Editing an antibody Fv against UPF0213 protein VNG_2274C

The binder covered a mostly helical surface of its target, UPF0213 protein VNG_2274C. At the center lay a helix rich in arginine, flanked by a strand, loops and a short helix near the end of the chain. All structures here were modelled, and every verdict on binding came from a predicted interface, with nothing measured.

Target sequence: MHHVYVIECSDGTYYTGYTTDVQRRVAEHNAGDGAKYTRGRTPVTLRHTESFDSKSEAMRREYRIKQLSRAQKEALF

Starting antibody Fv: VH: QVQLVESGGGLVKPGGSLRLSCVSSGFTISKSEISWVRQAPGGGLEWVANIYVKIGFSYYVDSVKGRFTSSRDNTKNSLFLQLNSLRAEDTGIYYCTRSYGDDFNWGQGTLVTVSS VL: DVVLTQSPLSLPVILGQPASISCRSSQSFVLGDGDAFLNWFQQRPGQSPRRLIYKASELDSGVPERFSGSGSGTDFTLEISRVEAEDVGIYYCMQELVELYTFGQGTKVEIK

Modelled complex:
């Protein structure tokens, strides 16, 4: 199963990512082993997930969510 | 079996309005990307609108922004495209399409003719 | 906006011979592990389009194996290994990544 997720960082900004295990990935972010962007912006809080049977569709969705404005991302929540 | 059926096309004068319908079956509309694509007479295909059903947000091609508005009726598994302030260049066959996972489907199209 | 340029725009073909259509894009559709979000559609006379190829090279369900797609980055090709009479129509490439999605101009395939 493939997942796209949006987390809220400690500074109130959002980060969109891809993973096969959302709980593990959020824990990686909070341990400082996640993305460069989220280092120094912990703790992070999970705000949105979407699940797909296909990795390529999850990655396409991740790309498209990254194009959304802040207000449009918040409408996903 | 996935089906998409468009209706609501017709002949209208410039400045007039039409409401197109896309009635669908065989899928959950909120899990799909639904879009409108049009084709001018003798012309190519143009992507007109992409509908993010869950968040109520739609992208539109610049030439129709402010004139075309999408809406939905989830109880009837239907999407609508309201065409306002129609121009001659809006003439064409309007298709609804569905994208979900690796699936992509087209309706049969509905003809919109804008002529004085 | 992403521009897709097809060549040729008109392609007379001979039954049983191969045919090839090119699509070039103004920007890449390759993400992550190399998947490209480039589709090929066929529109027979008087019909709705149907998809032949997705992700540049994947054959859609029910599409004959004589159709194939290739390419990555900005250059893509649709091939018909042996043209049949039913292959007459207009072929479009389309990118399904950057909003709004865009089509190529179309290539008209006719039997010579």
């Amino acid at each position: 199963m493939h997942h796209v997720y949006v987390i809220e960082c400690s500074d109130g900004t959002y980060y969109t990512g891809y993973t096969t295990d959302v709980q593990r990935r959020v824990a990686e972010h909070n341990a400082g082993d996640g993305a460069k962007y989220t280092r120094g912006r912990t703790p992070v809080t999970l705000r949105h997930t979407e699940s797909f049977d296909s990795k390529s569709e999850a990655m396409r969705r991740e790309y498209r969510i990254k194009q959304l404005s802040r207000a449009q991302k918040e409408a996903l929540f | 079996q996935v089906q998409l059926v468009e209706s609501g096309g017709g002949l209208v004068k410039p400045g007039g309005s039409l409401r197109l319908s896309c009635v669908s079956s065989g899928f959950t509309i909120s899990k799909s990307e639904i879009s409108w694509v049009r084709q001018a007479p003798g012309g190519g295909l143009e992507w007109v609108a992409n509908i993010y059903v869950k968040i109520g947000f739609s992208y539109y091609v610049d030439s129709v922004k402010g004139r075309f508005t999408s809406s939905r009726d989830n109880t009837k598994n239907s999407l609508f495209l309201q065409l306002n302030s129609l121009r001659a260049e809006d003439t064409g066959i309007y298709y609804c399409t569905r994208s979900y996972g690796d699936d992509f489907n087209w309706g049969q199209g509905t003809l919109v003719t804008v002529s004085s | 906006d992403v521009v897709l340029t097809q060549s040729p725009l008109s392609l007379p073909v001979i039954l049983g011979q191969p045919a090839s259509i090119s699509c070039r894009s103004s920007q890449s559709f390759v993400l992550g592990d190399g998947d490209a979000f480039l589709n090929w559609f066929q529109q027979r006379p008087g019909q709705s389009p149907r998809r032949l190829i997705y992700k540049a090279s994947e054959l859609d369900s029910g599409v004959p194996e004589r159709f194939s797609g290739s390419g990555s980055g900005t250059d893509f090709t649709l091939e018909i290994s042996r043209v049949e009479a039913e292959d007459v129509g207009i072929y479009y490439c389309m990118q399904e990544l950057v909003e709004l999605y865009t089509f190529g101009q179309g290539t008209k395939v006719e039997i010579k």

Residues are numbered sequentially along each chain shown, without a standard antibody scheme. The central target helix carried Ser56, Glu57, Met59, Arg60, Arg61, Tyr63 and Arg64. In the starting model, heavy-chain CDR-H1 and CDR-H2 met its arginines, while light-chain CDR-L1 and CDR-L3 lay along it from Ser56 to Arg64. Each candidate was made from, and compared with, the best design up to that point, called the parent sequence.

Candidate 1. Leucine in place of heavy-chain Tyr100 and isoleucine in place of heavy-chain Gly101, both in CDR-H3, came with leucine in place of light-chain Val98 in CDR-L3. Computed binding went up. Gly101 had only grazed target Glu57, whereas Ile101 packed against target Ser56, Glu57 and Arg60 and formed a backbone hydrogen bond to Glu57. Leu100 brushed Glu57, where the tyrosine had held no steady contact. Leu98 kept the valine's packing on target Tyr63 and added a backbone hydrogen bond to target Arg64. Elsewhere, heavy-chain Phe57 took over from heavy-chain Ile55 against target Ala75 and Leu76. Fuller coverage of the helix probably helped, although no single edit could be credited. All three were carried forward as the new parent sequence.

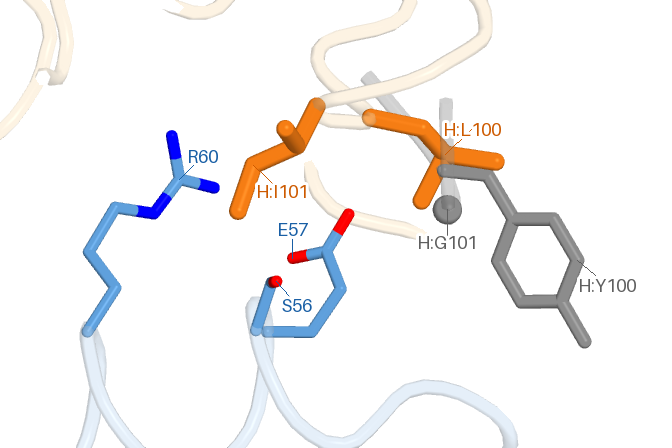
Isoleucine in place of heavy-chain Gly101 and leucine in place of heavy-chain Tyr100, with the old binder overlaid on the new pose, showing old side chains in gray, new ones in orange and target Ser56, Glu57 and Arg60 in blue. Each close-up shows one of several predicted models, with close polar atoms joined by dashes; the text follows the consensus of the predictions, so the two can differ.

Candidate 2. The heavy chain received leucine in place of Ile55 in CDR-H2, alanine in place of Leu100 and valine in place of Ile101. Predicted affinity decreased sharply, and the complex could not be modelled with confidence. In the parent sequence, Ile55 had only skimmed target His48, Glu50, Arg61 and Leu76, while Ile101 had been seated against the central helix. Shortening neighboring CDR-H3 side chains may have removed needed packing, but the edits were not separated. None was kept.

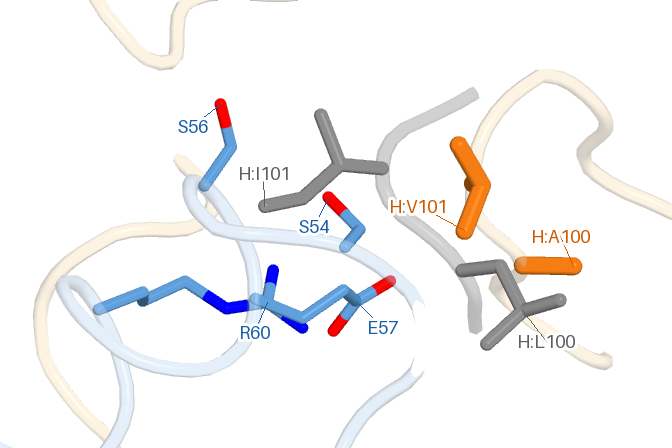
Valine in place of heavy-chain Ile101 and alanine in place of heavy-chain Leu100, overlaid on the parent pose near target Ser56, Glu57 and Arg60.

Candidate 3. With valine in place of light-chain Leu31 in CDR-L1, predicted binding was reduced. Leucine had spanned target Met59 and Tyr63, a hydrophobic pair one helical turn apart, and valine reached only Tyr63. Heavy-chain Ile101 also lost its backbone hydrogen bond to target Glu57, although light-chain Phe37 gained packing on target Ser56. Valine was probably too short to cover the patch, and Leu31 stayed.

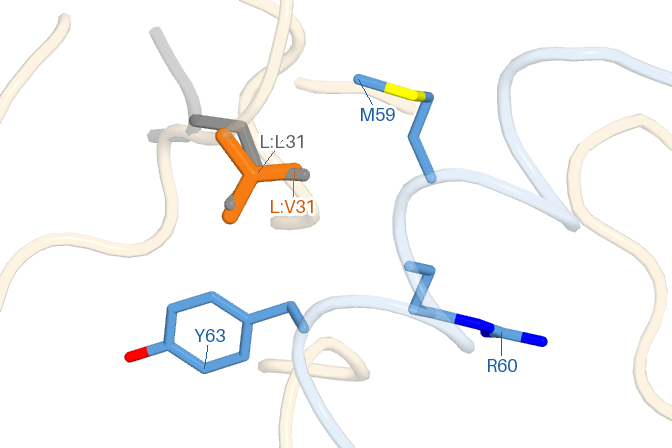
Valine in place of light-chain Leu31, beside target Met59, Arg60 and Tyr63.

Candidate 4. Glutamate in place of heavy-chain Tyr59 in CDR-H2 was computed to be unfavorable. The tyrosine had rested on Leu68 in a target loop, and the glutamate instead formed a salt bridge with target Arg64. Meanwhile, light-chain Glu96 lost its salt bridge to target Arg60, and both it and light-chain Leu98 lost their backbone hydrogen bonds to Arg64. The new charge pair apparently did not repay the lost packing and the disturbance to CDR-L3. Tyr59 was retained.

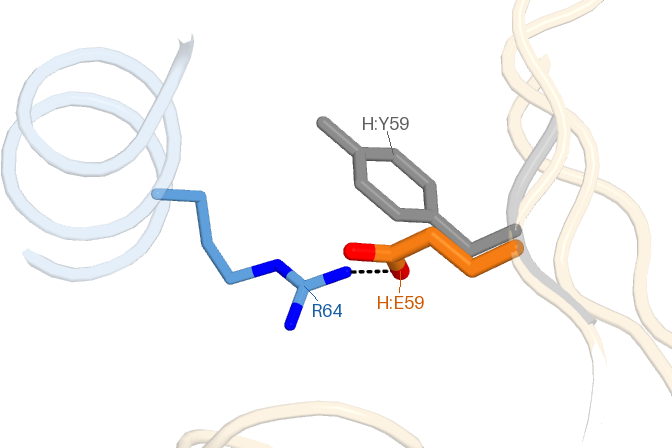
Glutamate in place of heavy-chain Tyr59 near target Arg64, with the old binder overlaid on the new pose.

Candidate 5. Histidine in place of heavy-chain Ile101 was predicted to weaken binding greatly. No reliable pose emerged to compare with the isoleucine's packing on target Ser56, Glu57 and Arg60. A flat, polar ring may have been a poor match for a site where an aliphatic side chain had lain against the helix. The parent sequence stood.

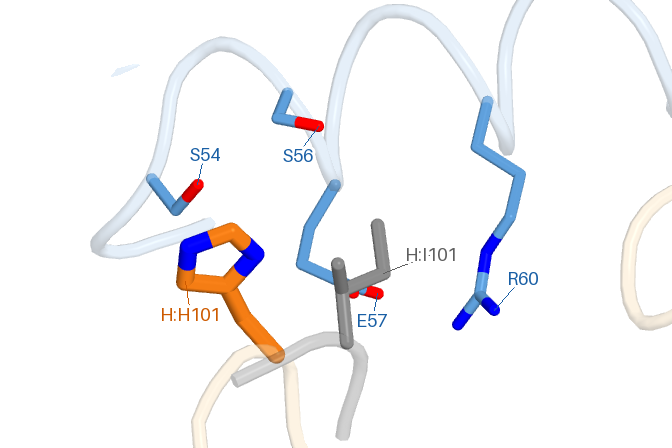
Histidine in place of heavy-chain Ile101, with target Ser54, Ser56, Glu57 and Arg60.

Candidate 6. With glutamate in place of heavy-chain Tyr52 in CDR-H2, computed binding went far down, and the placement of the antibody became uncertain. Tyr52 had packed on target Arg61 and hydrogen-bonded to target Arg64. Tyrosine can offer arginine both a broad ring to lie against and a hydroxyl to bond with, and opposite charge alone seemed unable to replace that combination. The edit was dropped.

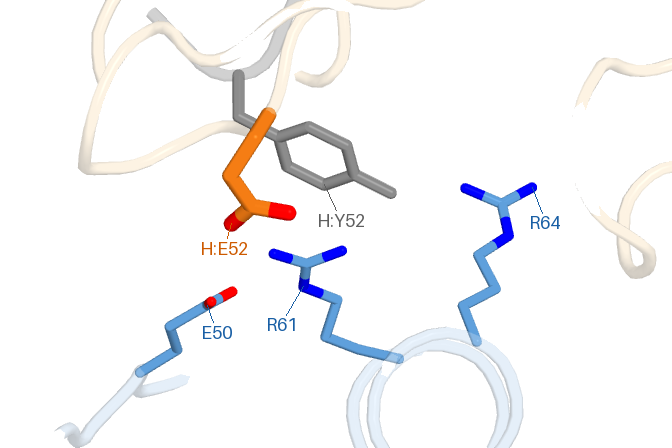
Glutamate in place of heavy-chain Tyr52, overlaid on the parent pose near target Glu50, Arg61 and Arg64.

Candidate 7. Isoleucine in place of light-chain Leu97 in CDR-L3 brought a large decrease in predicted affinity and left no dependable model of the complex. Leu97 had packed on target Tyr63 and made a backbone hydrogen bond to target Arg64. Isoleucine is the same size but branches next to the backbone, so the position probably depended on side-chain shape as well as hydrophobicity. Leu97 remained.

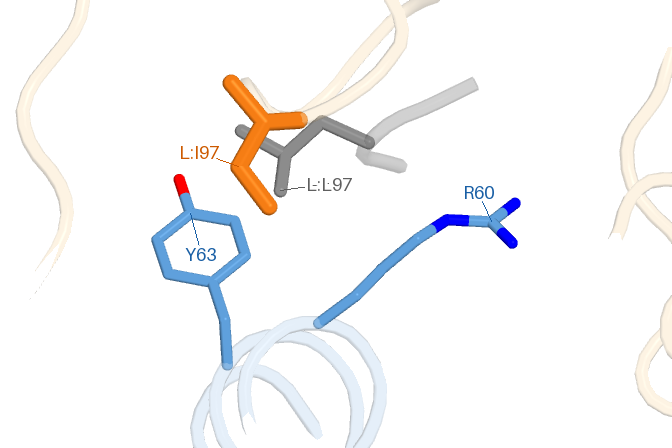
Isoleucine in place of light-chain Leu97, near target Arg60 and Tyr63.

Candidate 8. Tyrosine in place of heavy-chain Ile101 was computed to be strongly unfavorable. The isoleucine's contacts with target Ser56, Glu57 and Arg60 gave way to a complex with no trustworthy pose. Together with the histidine result, this suggested that a rigid ring fitted poorly between CDR-H3 and the helix. The parent sequence was again retained.

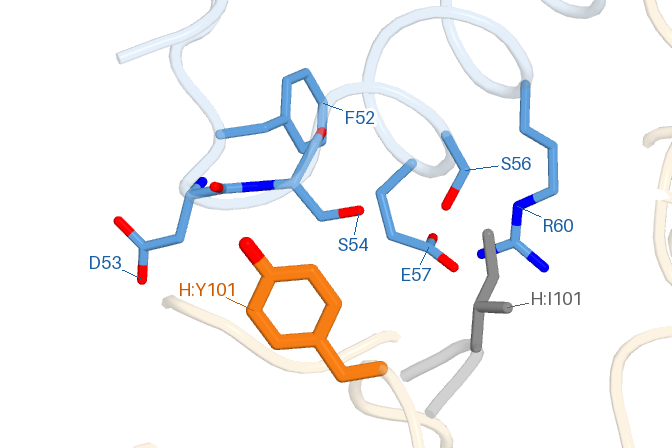
Tyrosine in place of heavy-chain Ile101, with target residues including Phe52, Ser56, Glu57 and Arg60.

Candidate 9. Tyrosine in place of heavy-chain Ile101 was combined with two CDR-L3 edits, tyrosine in place of light-chain Leu97 and asparagine in place of light-chain Glu99. Predicted binding was greatly reduced, with no credible docked arrangement. The edits replaced residues that had packed on both ends of the target helix, along with Glu99, which had formed a salt bridge to target Arg61. The heavy-chain tyrosine had already caused a large loss alone, so little could be inferred about the light-chain edits. All were discarded.

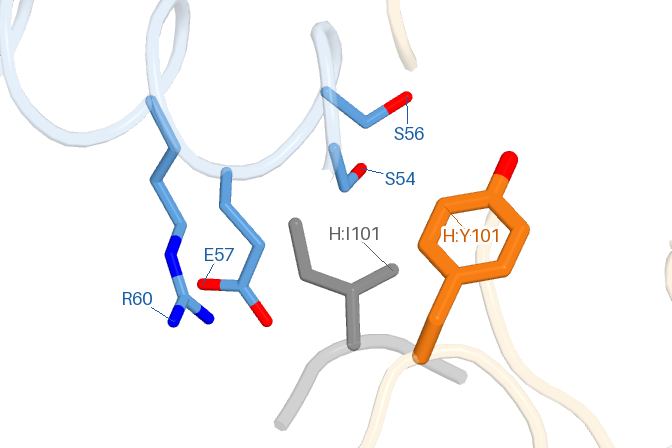
Tyrosine in place of heavy-chain Ile101, overlaid on the parent pose beside target Ser56, Glu57 and Arg60.

Candidate 10. Aspartate in place of light-chain Leu98 sent computed binding steeply down, and the pose could not be trusted. Leu98 had covered target Tyr63 while its backbone bonded to target Arg64. Both valine and leucine had packed on that ring, so a short, charged side chain was probably ill suited to it, even with an arginine nearby. Leu98 was kept.

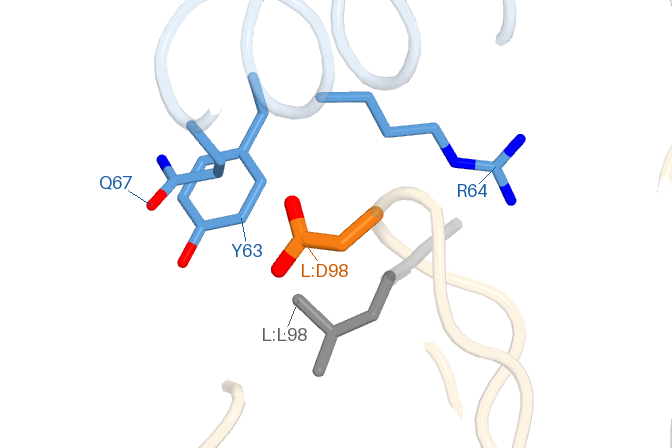
Aspartate in place of light-chain Leu98, overlaid on the parent pose near target Tyr63, Arg64 and Gln67.

Candidate 11. With asparagine in place of light-chain Glu96 in CDR-L3, predicted affinity increased. Asn96 kept the backbone hydrogen bonds to target Arg60 and Arg64 but gave up the glutamate's salt bridge to Arg60. That arginine gained a hydrogen bond to the backbone of heavy-chain Ser99. Heavy-chain Leu100 now packed on target Glu57 and heavy-chain Ile55 on target Glu50, while light-chain Lys55 lost its hydrogen bond to target Ser56. The smaller, neutral residue may have let the heavy chain settle closer, with Arg60 still paired to heavy-chain Glu33. This candidate became the parent sequence.

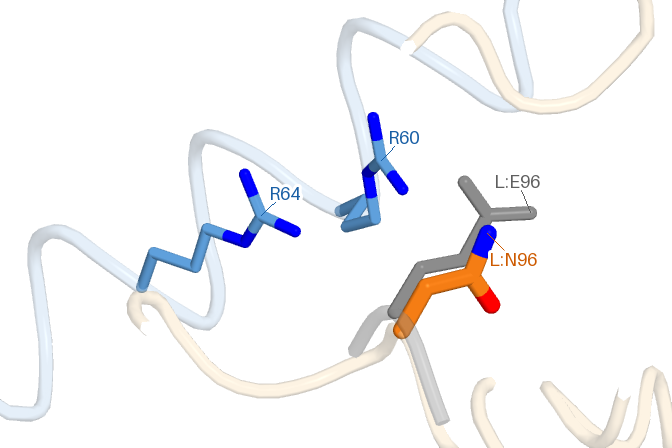
Asparagine in place of light-chain Glu96, with target Arg60 and Arg64.

Candidate 12. Glutamine in place of light-chain Glu99 was predicted to weaken binding. The glutamate's salt bridge with target Arg61 disappeared, and the glutamine simply packed on target Arg64. Some hydrogen bonds appeared elsewhere, but heavy-chain Ser99 lost its bond to target Arg60 and heavy-chain Phe57 its packing on target Ala75. Since glutamine has nearly the shape of glutamate, the charge itself probably mattered here, unlike at light-chain position 96. Glu99 stayed.

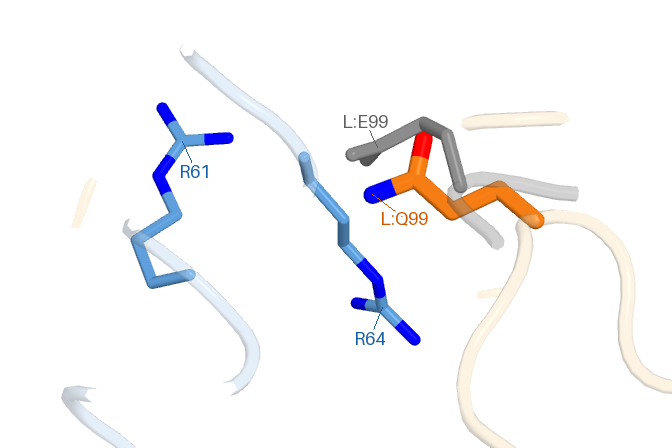
Glutamine in place of light-chain Glu99, near target Arg61 and Arg64.

Candidate 13. Leucine in place of heavy-chain Glu33 in CDR-H1 reduced predicted binding severely and yielded no convincing pose. Glu33 had formed salt bridges with target Arg60 and Arg64 while sitting close to the like charge of target Glu57. Leucine could neither repel the acid nor pair with the arginines, and the pairing appeared to matter far more. The edit was not carried forward.

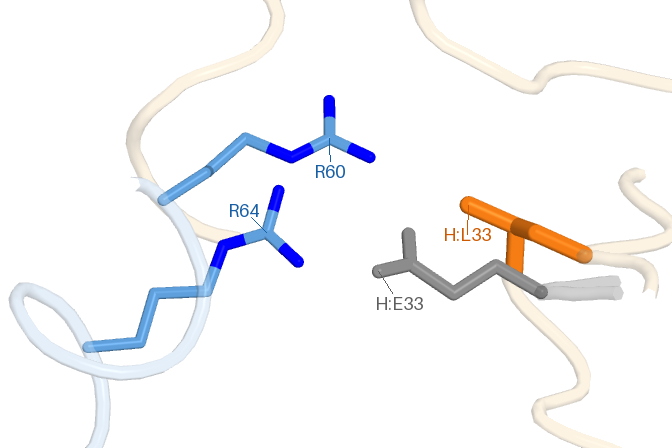
Leucine in place of heavy-chain Glu33, beside target Arg60 and Arg64.

Candidate 14. With leucine in place of light-chain Tyr101 in CDR-L3, predicted binding was improved. The tyrosine had hydrogen-bonded to target Arg60 and Arg64 in the starting design, but in the parent sequence it only grazed them. Leucine made just a glancing contact with Arg64, and nothing else changed appreciably, so the contacts did not explain the gain. The edit joined the parent sequence.

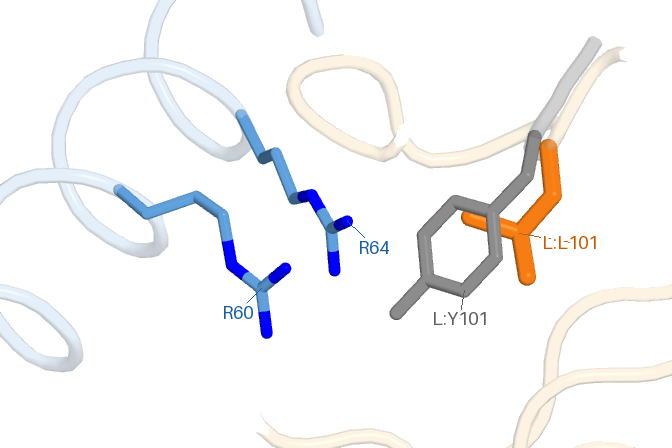
Leucine in place of light-chain Tyr101, with target Arg60 and Arg64.

Candidate 15. Histidine in place of heavy-chain Ile101, now in the updated parent sequence, was computed to be highly unfavorable. This time a pose could be examined. His101 kept the packing and backbone hydrogen bond at target Glu57 but lost the isoleucine's packing on target Ser56 and Arg60. Heavy-chain Lys31 also lost a salt bridge to target Asp53. New contacts from light-chain Asp35 to Ser56 and light-chain Leu97 to Arg60 evidently did not compensate. The ring seemed unable to cover the helix as isoleucine had, and Ile101 remained.

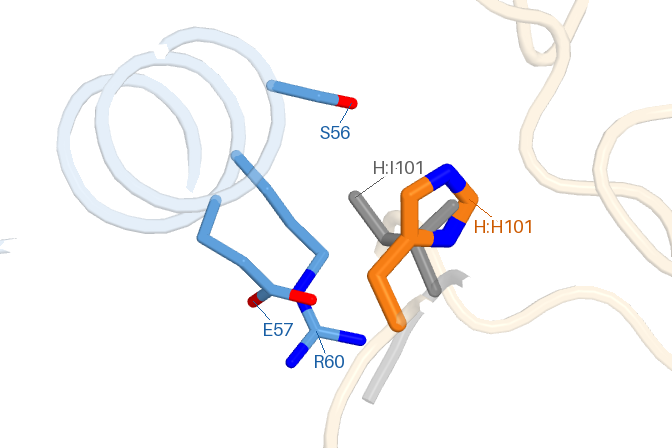
Histidine in place of heavy-chain Ile101, near target Ser56, Glu57 and Arg60.

Candidate 16. Serine in place of heavy-chain Asn50 in CDR-H2 and valine in place of heavy-chain Leu100 were paired with glycine in place of light-chain Leu97. Computed binding went down heavily, and no pose was well supported. Asn50 had been in faint contact with target Arg64, Leu100 had packed on target Glu57, and Leu97 on target Tyr63. Removing the Leu97 side chain was a plausible cause, given that position's sensitivity to isoleucine, but it was not tested alone. The parent sequence was unchanged.

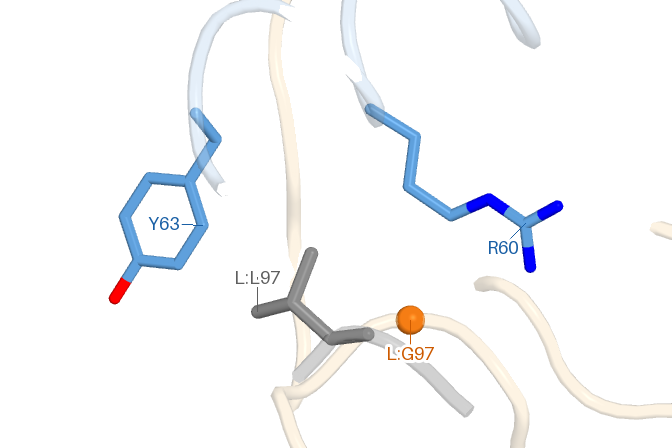
Glycine in place of light-chain Leu97, with target Arg60 and Tyr63.

The best design overall was candidate 14, which had a confidently modelled interface and far better predicted binding than the start. Its edits gave it heavy-chain Leu100 and Ile101 and light-chain Asn96, Leu98 and Leu101.

Final antibody Fv: VH: QVQLVESGGGLVKPGGSLRLSCVSSGFTISKSEISWVRQAPGGGLEWVANIYVKIGFSYYVDSVKGRFTSSRDNTKNSLFLQLNSLRAEDTGIYYCTRSLIDDFNWGQGTLVTVSS VL: DVVLTQSPLSLPVILGQPASISCRSSQSFVLGDGDAFLNWFQQRPGQSPRRLIYKASELDSGVPERFSGSGSGTDFTLEISRVEAEDVGIYYCMQNLLELLTFGQGTKVEIK

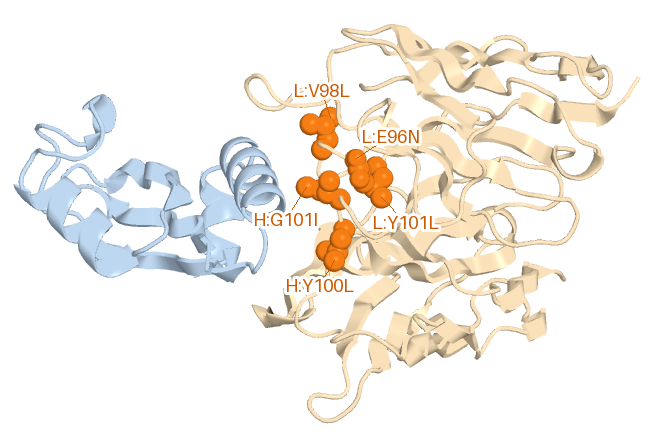
The whole final complex, with the target in pale blue, the binder in pale orange and side chains that differ from the start as orange spheres.

The predictions favored a binder that covered the central target helix with well-fitted hydrophobic side chains and met its arginines from particular positions. Leucines at light-chain positions 31, 97 and 98 suited target Tyr63, with Leu31 also reaching target Met59. Isoleucine at heavy-chain position 101 suited target Ser56, Glu57 and Arg60. The target's Arg60, Arg61 and Arg64 were served by glutamates at heavy-chain position 33 and light-chain position 99, tyrosines at heavy-chain positions 52 and 59, and hydrogen bonds to the CDR-L3 backbone. Neutral asparagine was preferred to glutamate at light-chain position 96, and leucine to tyrosine at light-chain position 101.

The predictions disfavored rings at heavy-chain position 101, shortening light-chain Leu31, reshaping light-chain Leu97 and removing the charge of heavy-chain Glu33 or light-chain Glu99. They also argued against adding acids merely because the target surface was rich in arginine: wherever an acid replaced a residue that packed on the target, computed binding went down.